# Nanobody design against a maleylpyruvate isomerase N-terminal domain protein

The site on this target, a maleylpyruvate isomerase N-terminal domain-containing protein from Actinomycetes, posed a problem of mixed chemistry. Its helices presented leucines and valines among charged side chains, and an adjoining stretch placed aspartates close to arginines. A binder had to cover the nonpolar surface while accommodating charges of both signs.

Target sequence: MMIFGPAIDTRPLFPRERRALLDLLGSLDPRDWARPTVCPGWNVHDVVGHVLNDYLRRLSGSRDGHGGAIFVGDETLPAYLARTNEEFVRAIRQCSPQVMIELLAHLGPKLDAL

Starting nanobody sequence: QVQLQESGGGLVQAGGSLKLSCTASGLNLFFMAMGWFRQIARKKREFVASINLGDGSTNYLDSVKGRFIISRDDAKNTLYLQMNSLKPEDTAVYYCAARASFIAGNEADIYKKWGQGTQVTVSS

Predicted starting complex, target first:
């Protein structure tokens, strides 16, 4: 279950909407990144990591045609997305908020060009 | 750079009505929630009402529930607070504020963008 929509991808934000999100994220104190969110089990850092994963997946898959992680068993698309989203969120916990913001700012215009 | 500007404050008699507006620039409708807070001198800002811009859900301070209505006009990027049946204890500086919608809770320190405030004075 995903707060920002179902396990299937949604359209990227318009550039103005991205700028507003990044402005709000840049206004957070360090302790805010550990706050719980409306997504059970994910703090603010995890939610932002998930947004970054969506950017990466759209560029790597949709633009570049790169095959993603392999489906396991008879896993449905929603189950596949839930599993792979959680894996990425856990992995990206080692990445700082600042680096995640910089990556979103850098990759966003590339999504706009699709 | 989210920027917020309140208007519509003023002097009104008890039992009267007033409609506050908050124009916002740099909106992010899917990731933002907005709210109204109020502050009486020398006290902490008190939550009044909020609206999640993504799903439209609202929350109200118990003492204003049924009297105040938060709403928005997406075409004008404007948030409203319709204040009815005003009481002298509603006298305060009212602030418009914005936050990331996905953070849990509704404390003032979650709201990172604030307007300058507009004075509402309710005379008896």
């Amino acid at each position: 279950m995903m707060i920002f929509g179902p396990a299937i991808d949604t359209r990227p934000l318009f550039p103005r909407e991205r700028r507003a999100l990044l402005d709000l994220l840049g206004s957070l104190d360090p302790r805010d990144w550990a706050r719980p969110t409306v997504c059970p089990g994910w703090n603010v850092h995890d939610v932002v990591g998930h947004v970054l994963n969506d950017y990466l997946r759209r560029l790597s898959g949709s633009r570049d045609g790169h095959g993603g992680a392999i489906f396991v068993g008879d896993e449905t698309l929603p189950a596949y997305l839930a599993r792979t989203n959680e894996e990425f969120v856990r992995a990206i916990r080692q990445c700082s908020p600042q680096v995640m913001i910089e990556l979103l700012a850098h990759l966003g215009p590339k999504l706009d060009a699709l | 750079q989210v920027q917020l500007q309140e208007s519509g404050g003023g002097l009104v008699q008890a039992g009267g009505s007033l409609k506050l507006s908050c124009t916002a620039s740099g909106l992010n409708l899917f990731f933002m929630a907005m709210g109204w807070f109020r502050q009486i001198a020398r006290k902490k800002r008190e939550f009044v009402a909020s609206i999640n811009l993504g799903d439209g859900s609202t929350n109200y301070l118990d003492s204003v529930k049924g009297r105040f209505i938060i709403s928005r006009d997406d075409a004008k990027n404007t948030l409203y607070l319709q204040m009815n049946s005003l009481k002298p204890e509603d006298t305060a500086v009212y602030y418009c504020a914005a936050r990331a919608s996905f953070i849990a809770g509704n404390e003032a320190d979650i709201y990172k963008k604030w307007g300058q405030g507009t004075q509402v004075t309710v005379s008896s």

Residues are numbered sequentially along each chain, without an antibody numbering scheme. All structures and changes in binding came from computational prediction, and none was measured in the lab.

In the starting model, the binder's CDR1 lay against the target helix carrying Glu17, Leu21 and Leu24. CDR3 made backbone hydrogen bonds to target Pro36 and Val38, covered Val44 and Val47, and formed salt bridges with Asp23, Asp29, Asp32 and Arg35. Each variant was made from the best design so far and compared with it.

1. Leu27Ile/Ala104Arg ranked about the same as the starting design and was not kept. In CDR1, binder residue 27 exchanged faint contacts with target Glu17 and Ala20 for an equally faint one with Arg16. In CDR3, Arg104 rested on target Pro36 and Thr37 and hydrogen-bonded to Pro36, just as alanine had. That bond joined the two backbones, which probably explained the tolerance for such a different side chain.

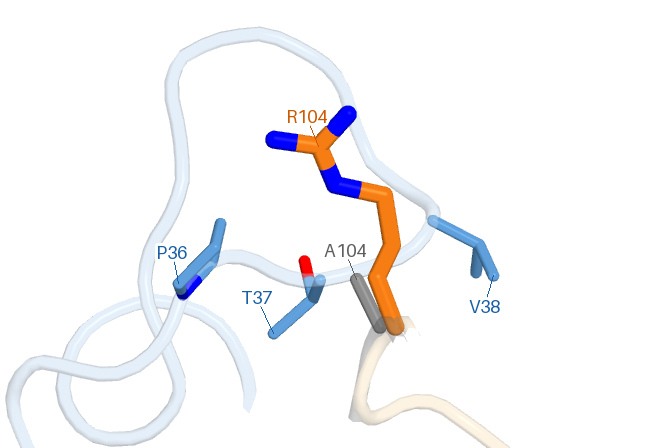
Ala104Arg beside target Pro36, Thr37 and Val38, with the old side chain in gray, the new one in orange and target residues in blue. Dashes in these pictures mark polar contacts in a single prediction; the discussion ignores those that don't recur across predictions.

2. Leu27Phe ranked higher and became the best design so far. Like the leucine, the phenylalanine only grazed target Glu17 and Ala20, while binder Lys113 lost its packing against target Leu24. These contacts did not explain the gain.

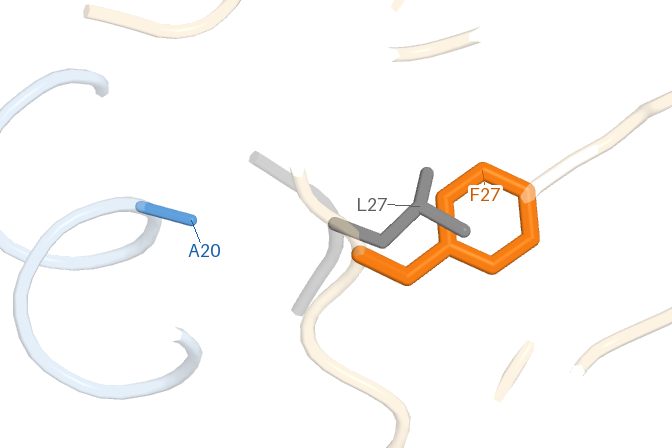
Leu27Phe beside target Ala20.

3. Phe102Ile/Lys112Ser was a much poorer predicted binder and was dropped. Binder Phe102 had lain against target Thr37, Val44 and Val47, and binder Lys112 had paired with target Asp29 and Asp32. The variant could not be placed reliably on the target. A smaller hydrophobic side chain and a missing positive charge were both plausible causes, but their effects could not be separated.

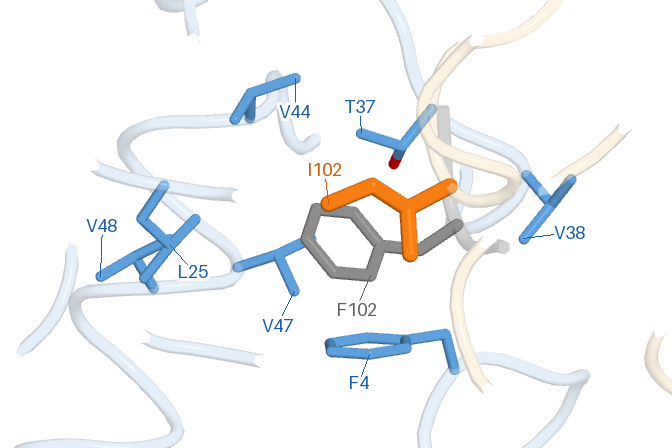
Phe102Ile among target residues including Thr37, Val38, Val44 and Val47.

4. Phe31Tyr left predicted affinity essentially unchanged and was not carried forward. This CDR1 ring still sat against target Ile8, Leu13, Leu21 and Val51, and it gained a hydrogen bond to the backbone of target Asp9. The new bond may only have repaid the cost of removing water from the hydroxyl group.

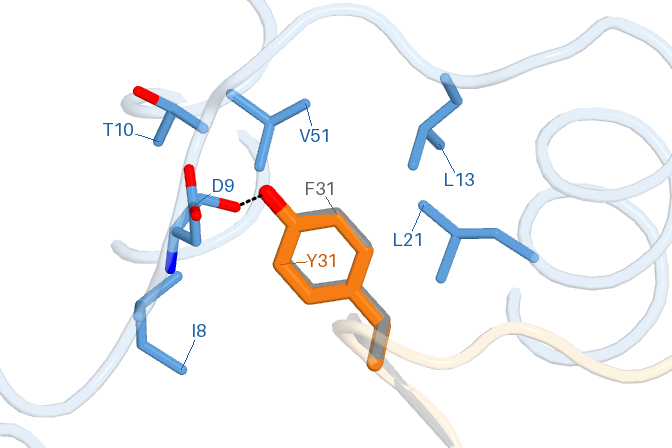
Phe31Tyr with target Ile8, Asp9, Leu13, Leu21 and Val51.

5. Gly26Lys/Phe27Met was predicted to boost binding and became the best design so far. Binder Gly26 had only brushed target Ala20, whereas the lysine lay along Arg16, Arg19 and Ala20. With two arginines as neighbors, any benefit presumably came from its long hydrocarbon stem rather than its charge. Binder Met27 remained as peripheral as the phenylalanine, but neither mutation was tested alone, so the gain belonged to the pair.

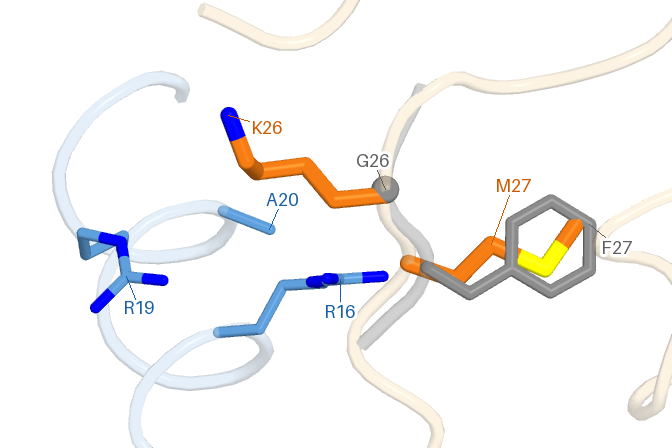
Gly26Lys/Phe27Met beside target Arg16, Arg19 and Ala20.

6. With Leu29Val/Phe30Val, predicted affinity decreased sharply, and the Lys26/Met27 design stayed in place. Binder residue 29 lost its light contact with target Glu17, residue 30 remained at the fringe near target Arg11, and binder Lys26 came away from target Arg19. Since the original side chains had hardly touched the target, the smaller, beta-branched valines may have acted by changing the shape of CDR1.

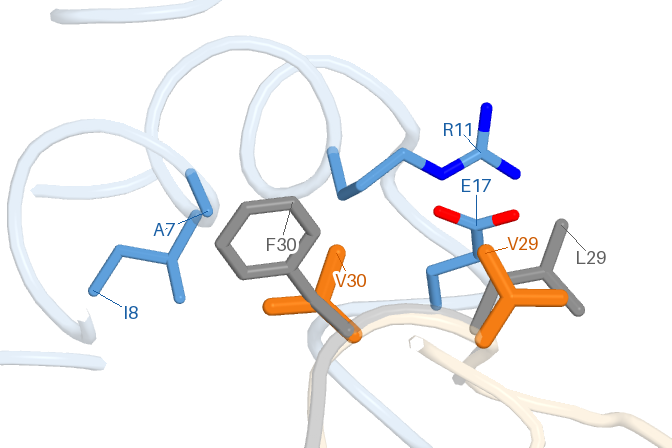
Leu29Val/Phe30Val with target Ala7, Ile8, Arg11 and Glu17.

7. Asp109Glu ranked about level with the best design so far and was not adopted. The CDR3 aspartate had formed a salt bridge with target Arg35, which the longer glutamate merely skimmed. Binder Lys26 also came near the like charge of target Arg19. The salt bridge therefore seemed dispensable, at least while residue 109 stayed acidic.

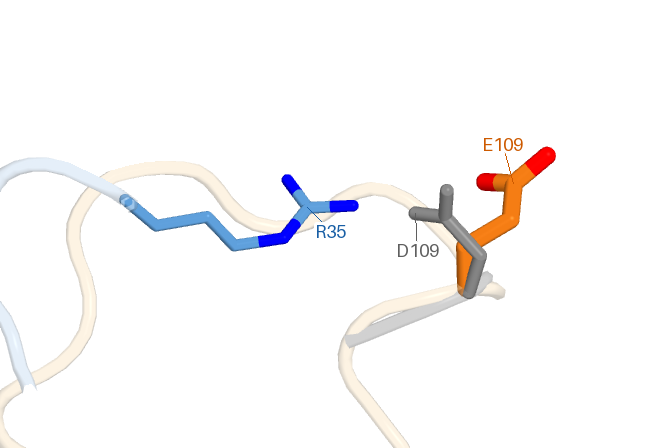
Asp109Glu beside target Arg35.

8. Ile110Asn ranked far lower and was discarded. Both side chains made only marginal contact with target Arg35, but after the mutation that arginine lost its packing with binder Ile103 and its salt bridge with binder Asp109. The nonpolar isoleucine may have braced CDR3 in a way that a small polar amide could not.

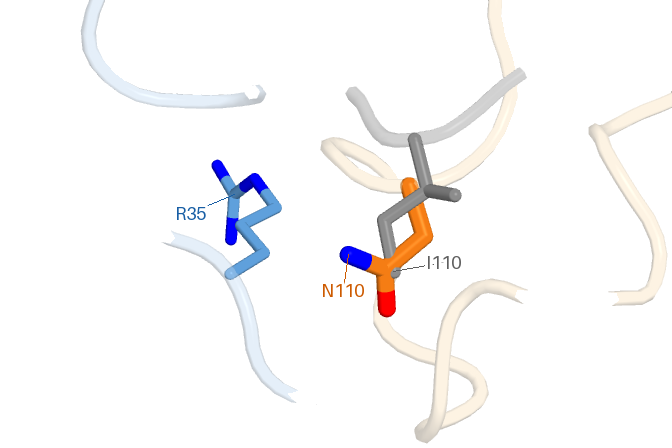
Ile110Asn beside target Arg35.

9. Phe31Ile/Phe102Tyr was predicted to diminish binding greatly and was not kept. In the best design so far, binder Phe31 covered target Leu21 and Val51, while binder Phe102 met target Val47 and shared a backbone hydrogen bond with Val38. No dependable model of the new complex emerged. Removing one aromatic ring could have spoiled the fit, as could adding a hydroxyl to the other in nonpolar surroundings.

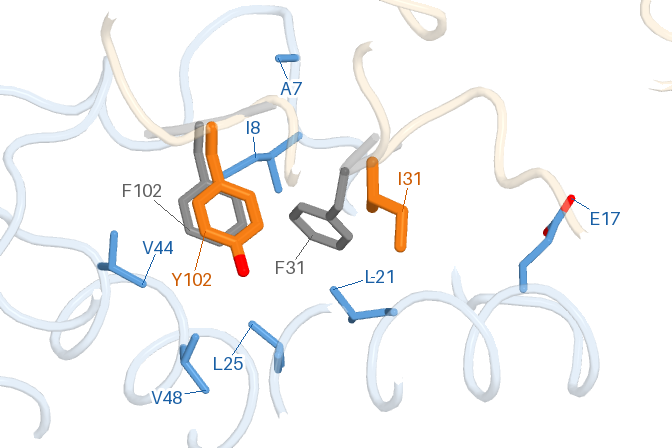
Phe31Ile/Phe102Tyr among target residues including Ile8, Leu21, Leu25, Val44 and Val48.

10. Lys112Tyr ranked much worse, so the lysine was retained. It had rested on target Ser27 and Leu28 while forming salt bridges with Asp29 and Asp32. Tyrosine kept that packing and reached target Leu24, but offered the aspartates no charge. The nanobody shifted, making new CDR1 contacts while its framework Val2 left target Ala20 and Asp23. This single mutation suggested that the charge pairing helped fix the binder's position and that extra packing could not replace it.

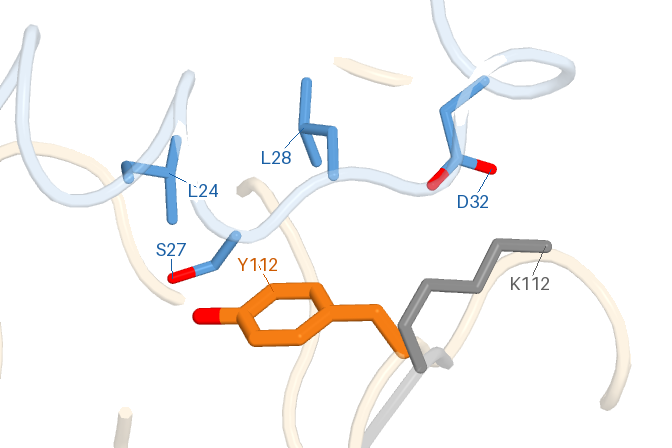
Lys112Tyr, shown as an overlay, with target Leu24, Ser27, Leu28 and Asp32.

11. Ile110Arg was a poorer predicted binder and was set aside. The arginine pressed against target Arg35, which isoleucine had only grazed, bringing two positive charges together. Binder Asp109 gained a salt bridge to target Arg31, but binder Lys112 lost its bridge to target Asp29, and binder Ile103 and Ala104 lost packing on target Arg35 and Pro36, respectively. The penalty was smaller than with asparagine, perhaps because arginine's long stem preserved some nonpolar support for the loop.

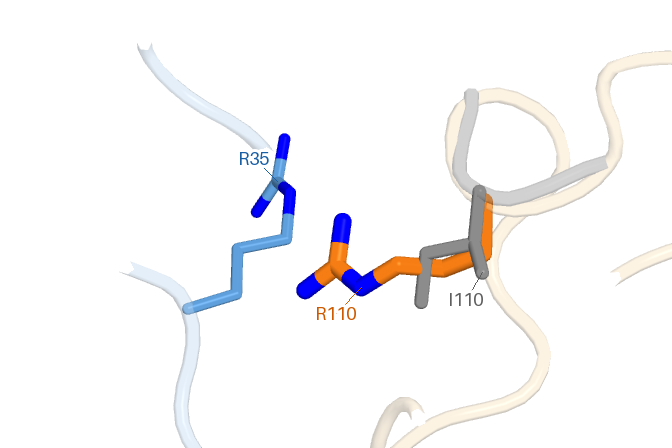
Ile110Arg beside target Arg35.

12. Leu29Gly/Phe30Tyr caused a large decrease in predicted affinity and went no further. Binder Leu29 and Phe30 had only light contacts with target Glu17 and Arg11, respectively, and the variant's placement was too uncertain to reveal new ones. Glycine may have loosened CDR1, although the tyrosine could also have contributed.

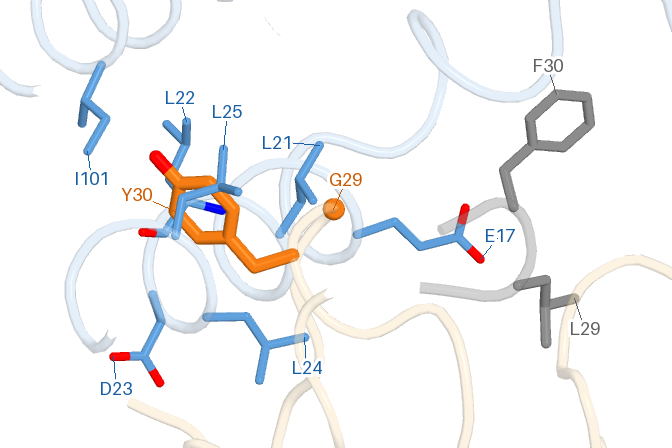
Leu29Gly/Phe30Tyr, shown as an overlay, with target residues including Glu17, Leu21, Leu24 and Leu25.

13. Phe30Tyr/Ser101Phe ranked much lower and was dropped. Binder Tyr30 still only brushed target Arg11, and the bulky Phe101 in CDR3 merely skimmed target Pro6 and Val38. CDR3 gained salt bridges to target Arg31 and Arg35, but binder Val2 lost its contacts with target Ala20 and Asp23, and binder Lys26 left target Arg19. The added bulk may have unsettled that end of the interface, though neither mutation could be singled out.

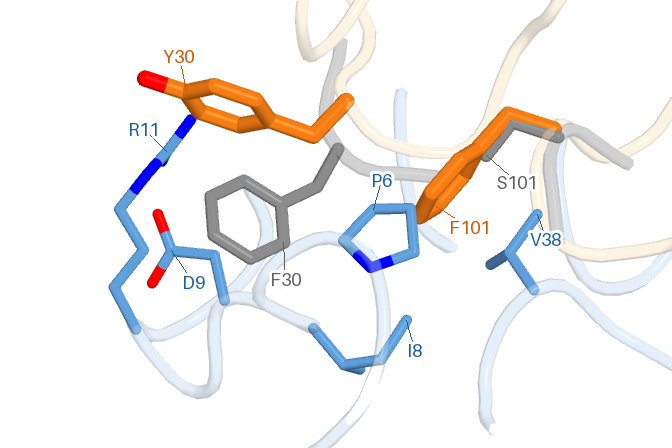
Phe30Tyr/Ser101Phe with target Pro6, Ile8, Asp9, Arg11 and Val38.

14. Asp109Arg was predicted to diminish binding severely, and the aspartate stayed. Reversing the charge replaced the salt bridge to target Arg35 with bridges to Asp29 and Asp32, but also put the new side chain close to target Arg31 and Arg35. Binder Lys26 again lost its packing on target Arg19. Because glutamate had given up the original bridge without penalty, the likelier causes were repulsion from the arginines or crowding of the aspartates already paired with binder Lys112.

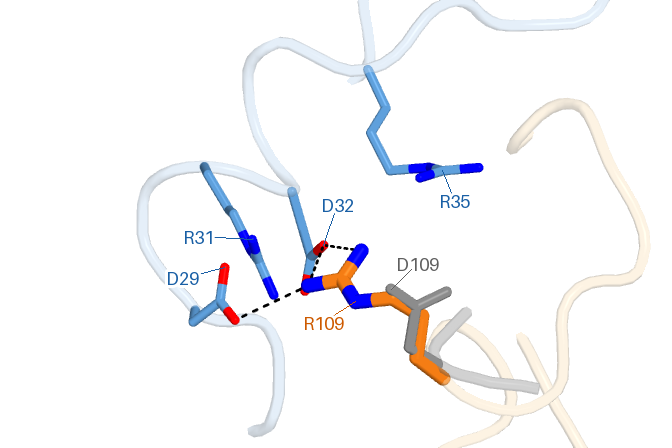
Asp109Arg among target Asp29, Arg31, Asp32 and Arg35.

15. Phe102Leu/Lys112Arg was a far poorer predicted binder and was not adopted. Binder Leu102 met target Val44 instead of Val47 and lacked the backbone hydrogen bond to Val38. Binder Arg112 kept a salt bridge to target Asp32, lost the one to Asp29, and approached the like charges of Arg31 and Arg35. The nanobody also moved, taking its Val2 off target Ala20 and Asp23. Preserving hydrophobicity and charge was apparently not enough, so side-chain shape probably mattered at one or both positions.

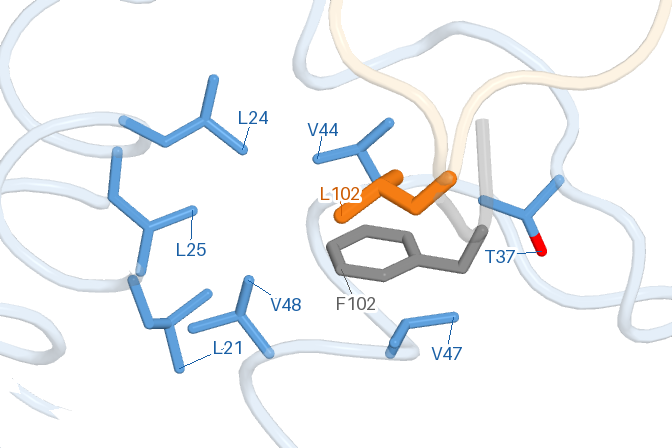
Phe102Leu among target residues including Leu24, Thr37, Val44 and Val47.

16. Asn28Tyr ranked far worse and was not kept. The CDR1 asparagine had sat against target Glu17 and hydrogen-bonded to its backbone. Tyrosine spread across target Arg16, Glu17 and Ala20 without that bond, while binder Val2 and Lys26 both lost their packing on target Ala20, and Lys26 also left Arg19. The ring seemed to have sacrificed a specific polar contact and displaced its neighbors.

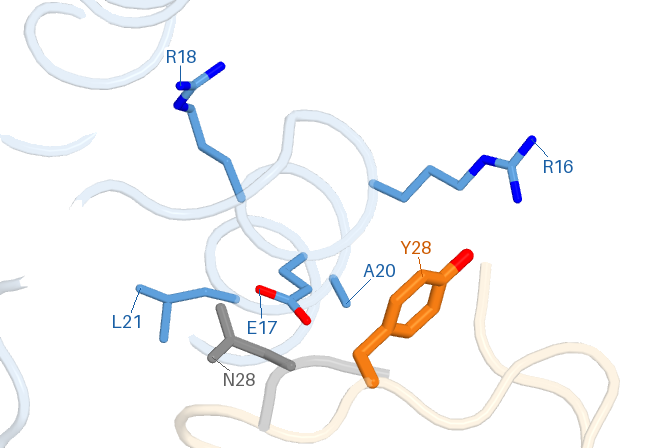
Asn28Tyr with target Arg16, Glu17, Arg18, Ala20 and Leu21.

The best design overall was variant 5, which differed from the start by Gly26Lys/Leu27Met, with residue 27 having passed through phenylalanine. It ranked higher than the starting nanobody, and its interface was predicted with confidence.

Final sequence: QVQLQESGGGLVQAGGSLKLSCTASKMNLFFMAMGWFRQIARKKREFVASINLGDGSTNYLDSVKGRFIISRDDAKNTLYLQMNSLKPEDTAVYYCAARASFIAGNEADIYKKWGQGTQVTVSS

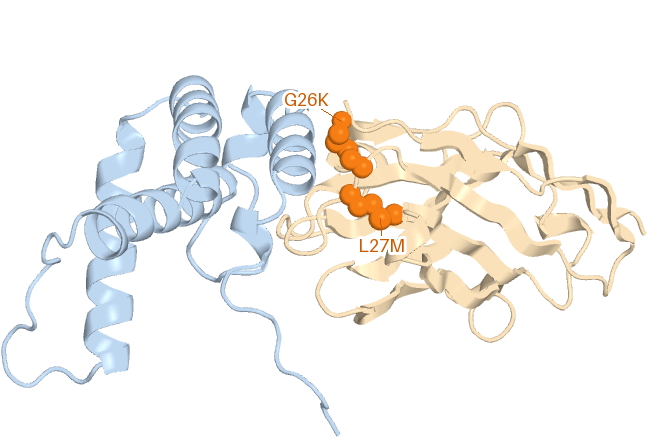
The final complex, with the target in pale blue, the binder in pale orange and the side chains changed by Gly26Lys/Leu27Met as orange spheres.

For this target, the predictions favored keeping the core of the interface and adjusting its CDR1 edge, where Lys26 with Met27 did best. On the binder, that core consisted of an aromatic ring at 31 (Phe or Tyr) over target Leu21 and Val51, Phe102 against target Val47, the compact Asn28 bonded to the backbone of target Glu17, and Lys112 paired with target Asp29 and Asp32. Single mutations supported Asn28 and Lys112, whereas Phe102 was only ever replaced alongside another residue. Backbone hydrogen bonds from binder residues 102 and 104 held the target loop at Val38 and Pro36. Binder Val2, Met32, Ile103 and Lys113 also made contacts but were never varied.

The predictions also favored an acidic side chain at binder position 109 and retention of the nonpolar Ile110 and the Leu29/Phe30 pair, despite how little those nonpolar residues touched the target. They argued against added positive charge near target Arg31 and Arg35, a bulky ring at binder position 28, polar residues at 110, and exchanging the charge at 112 for more packing.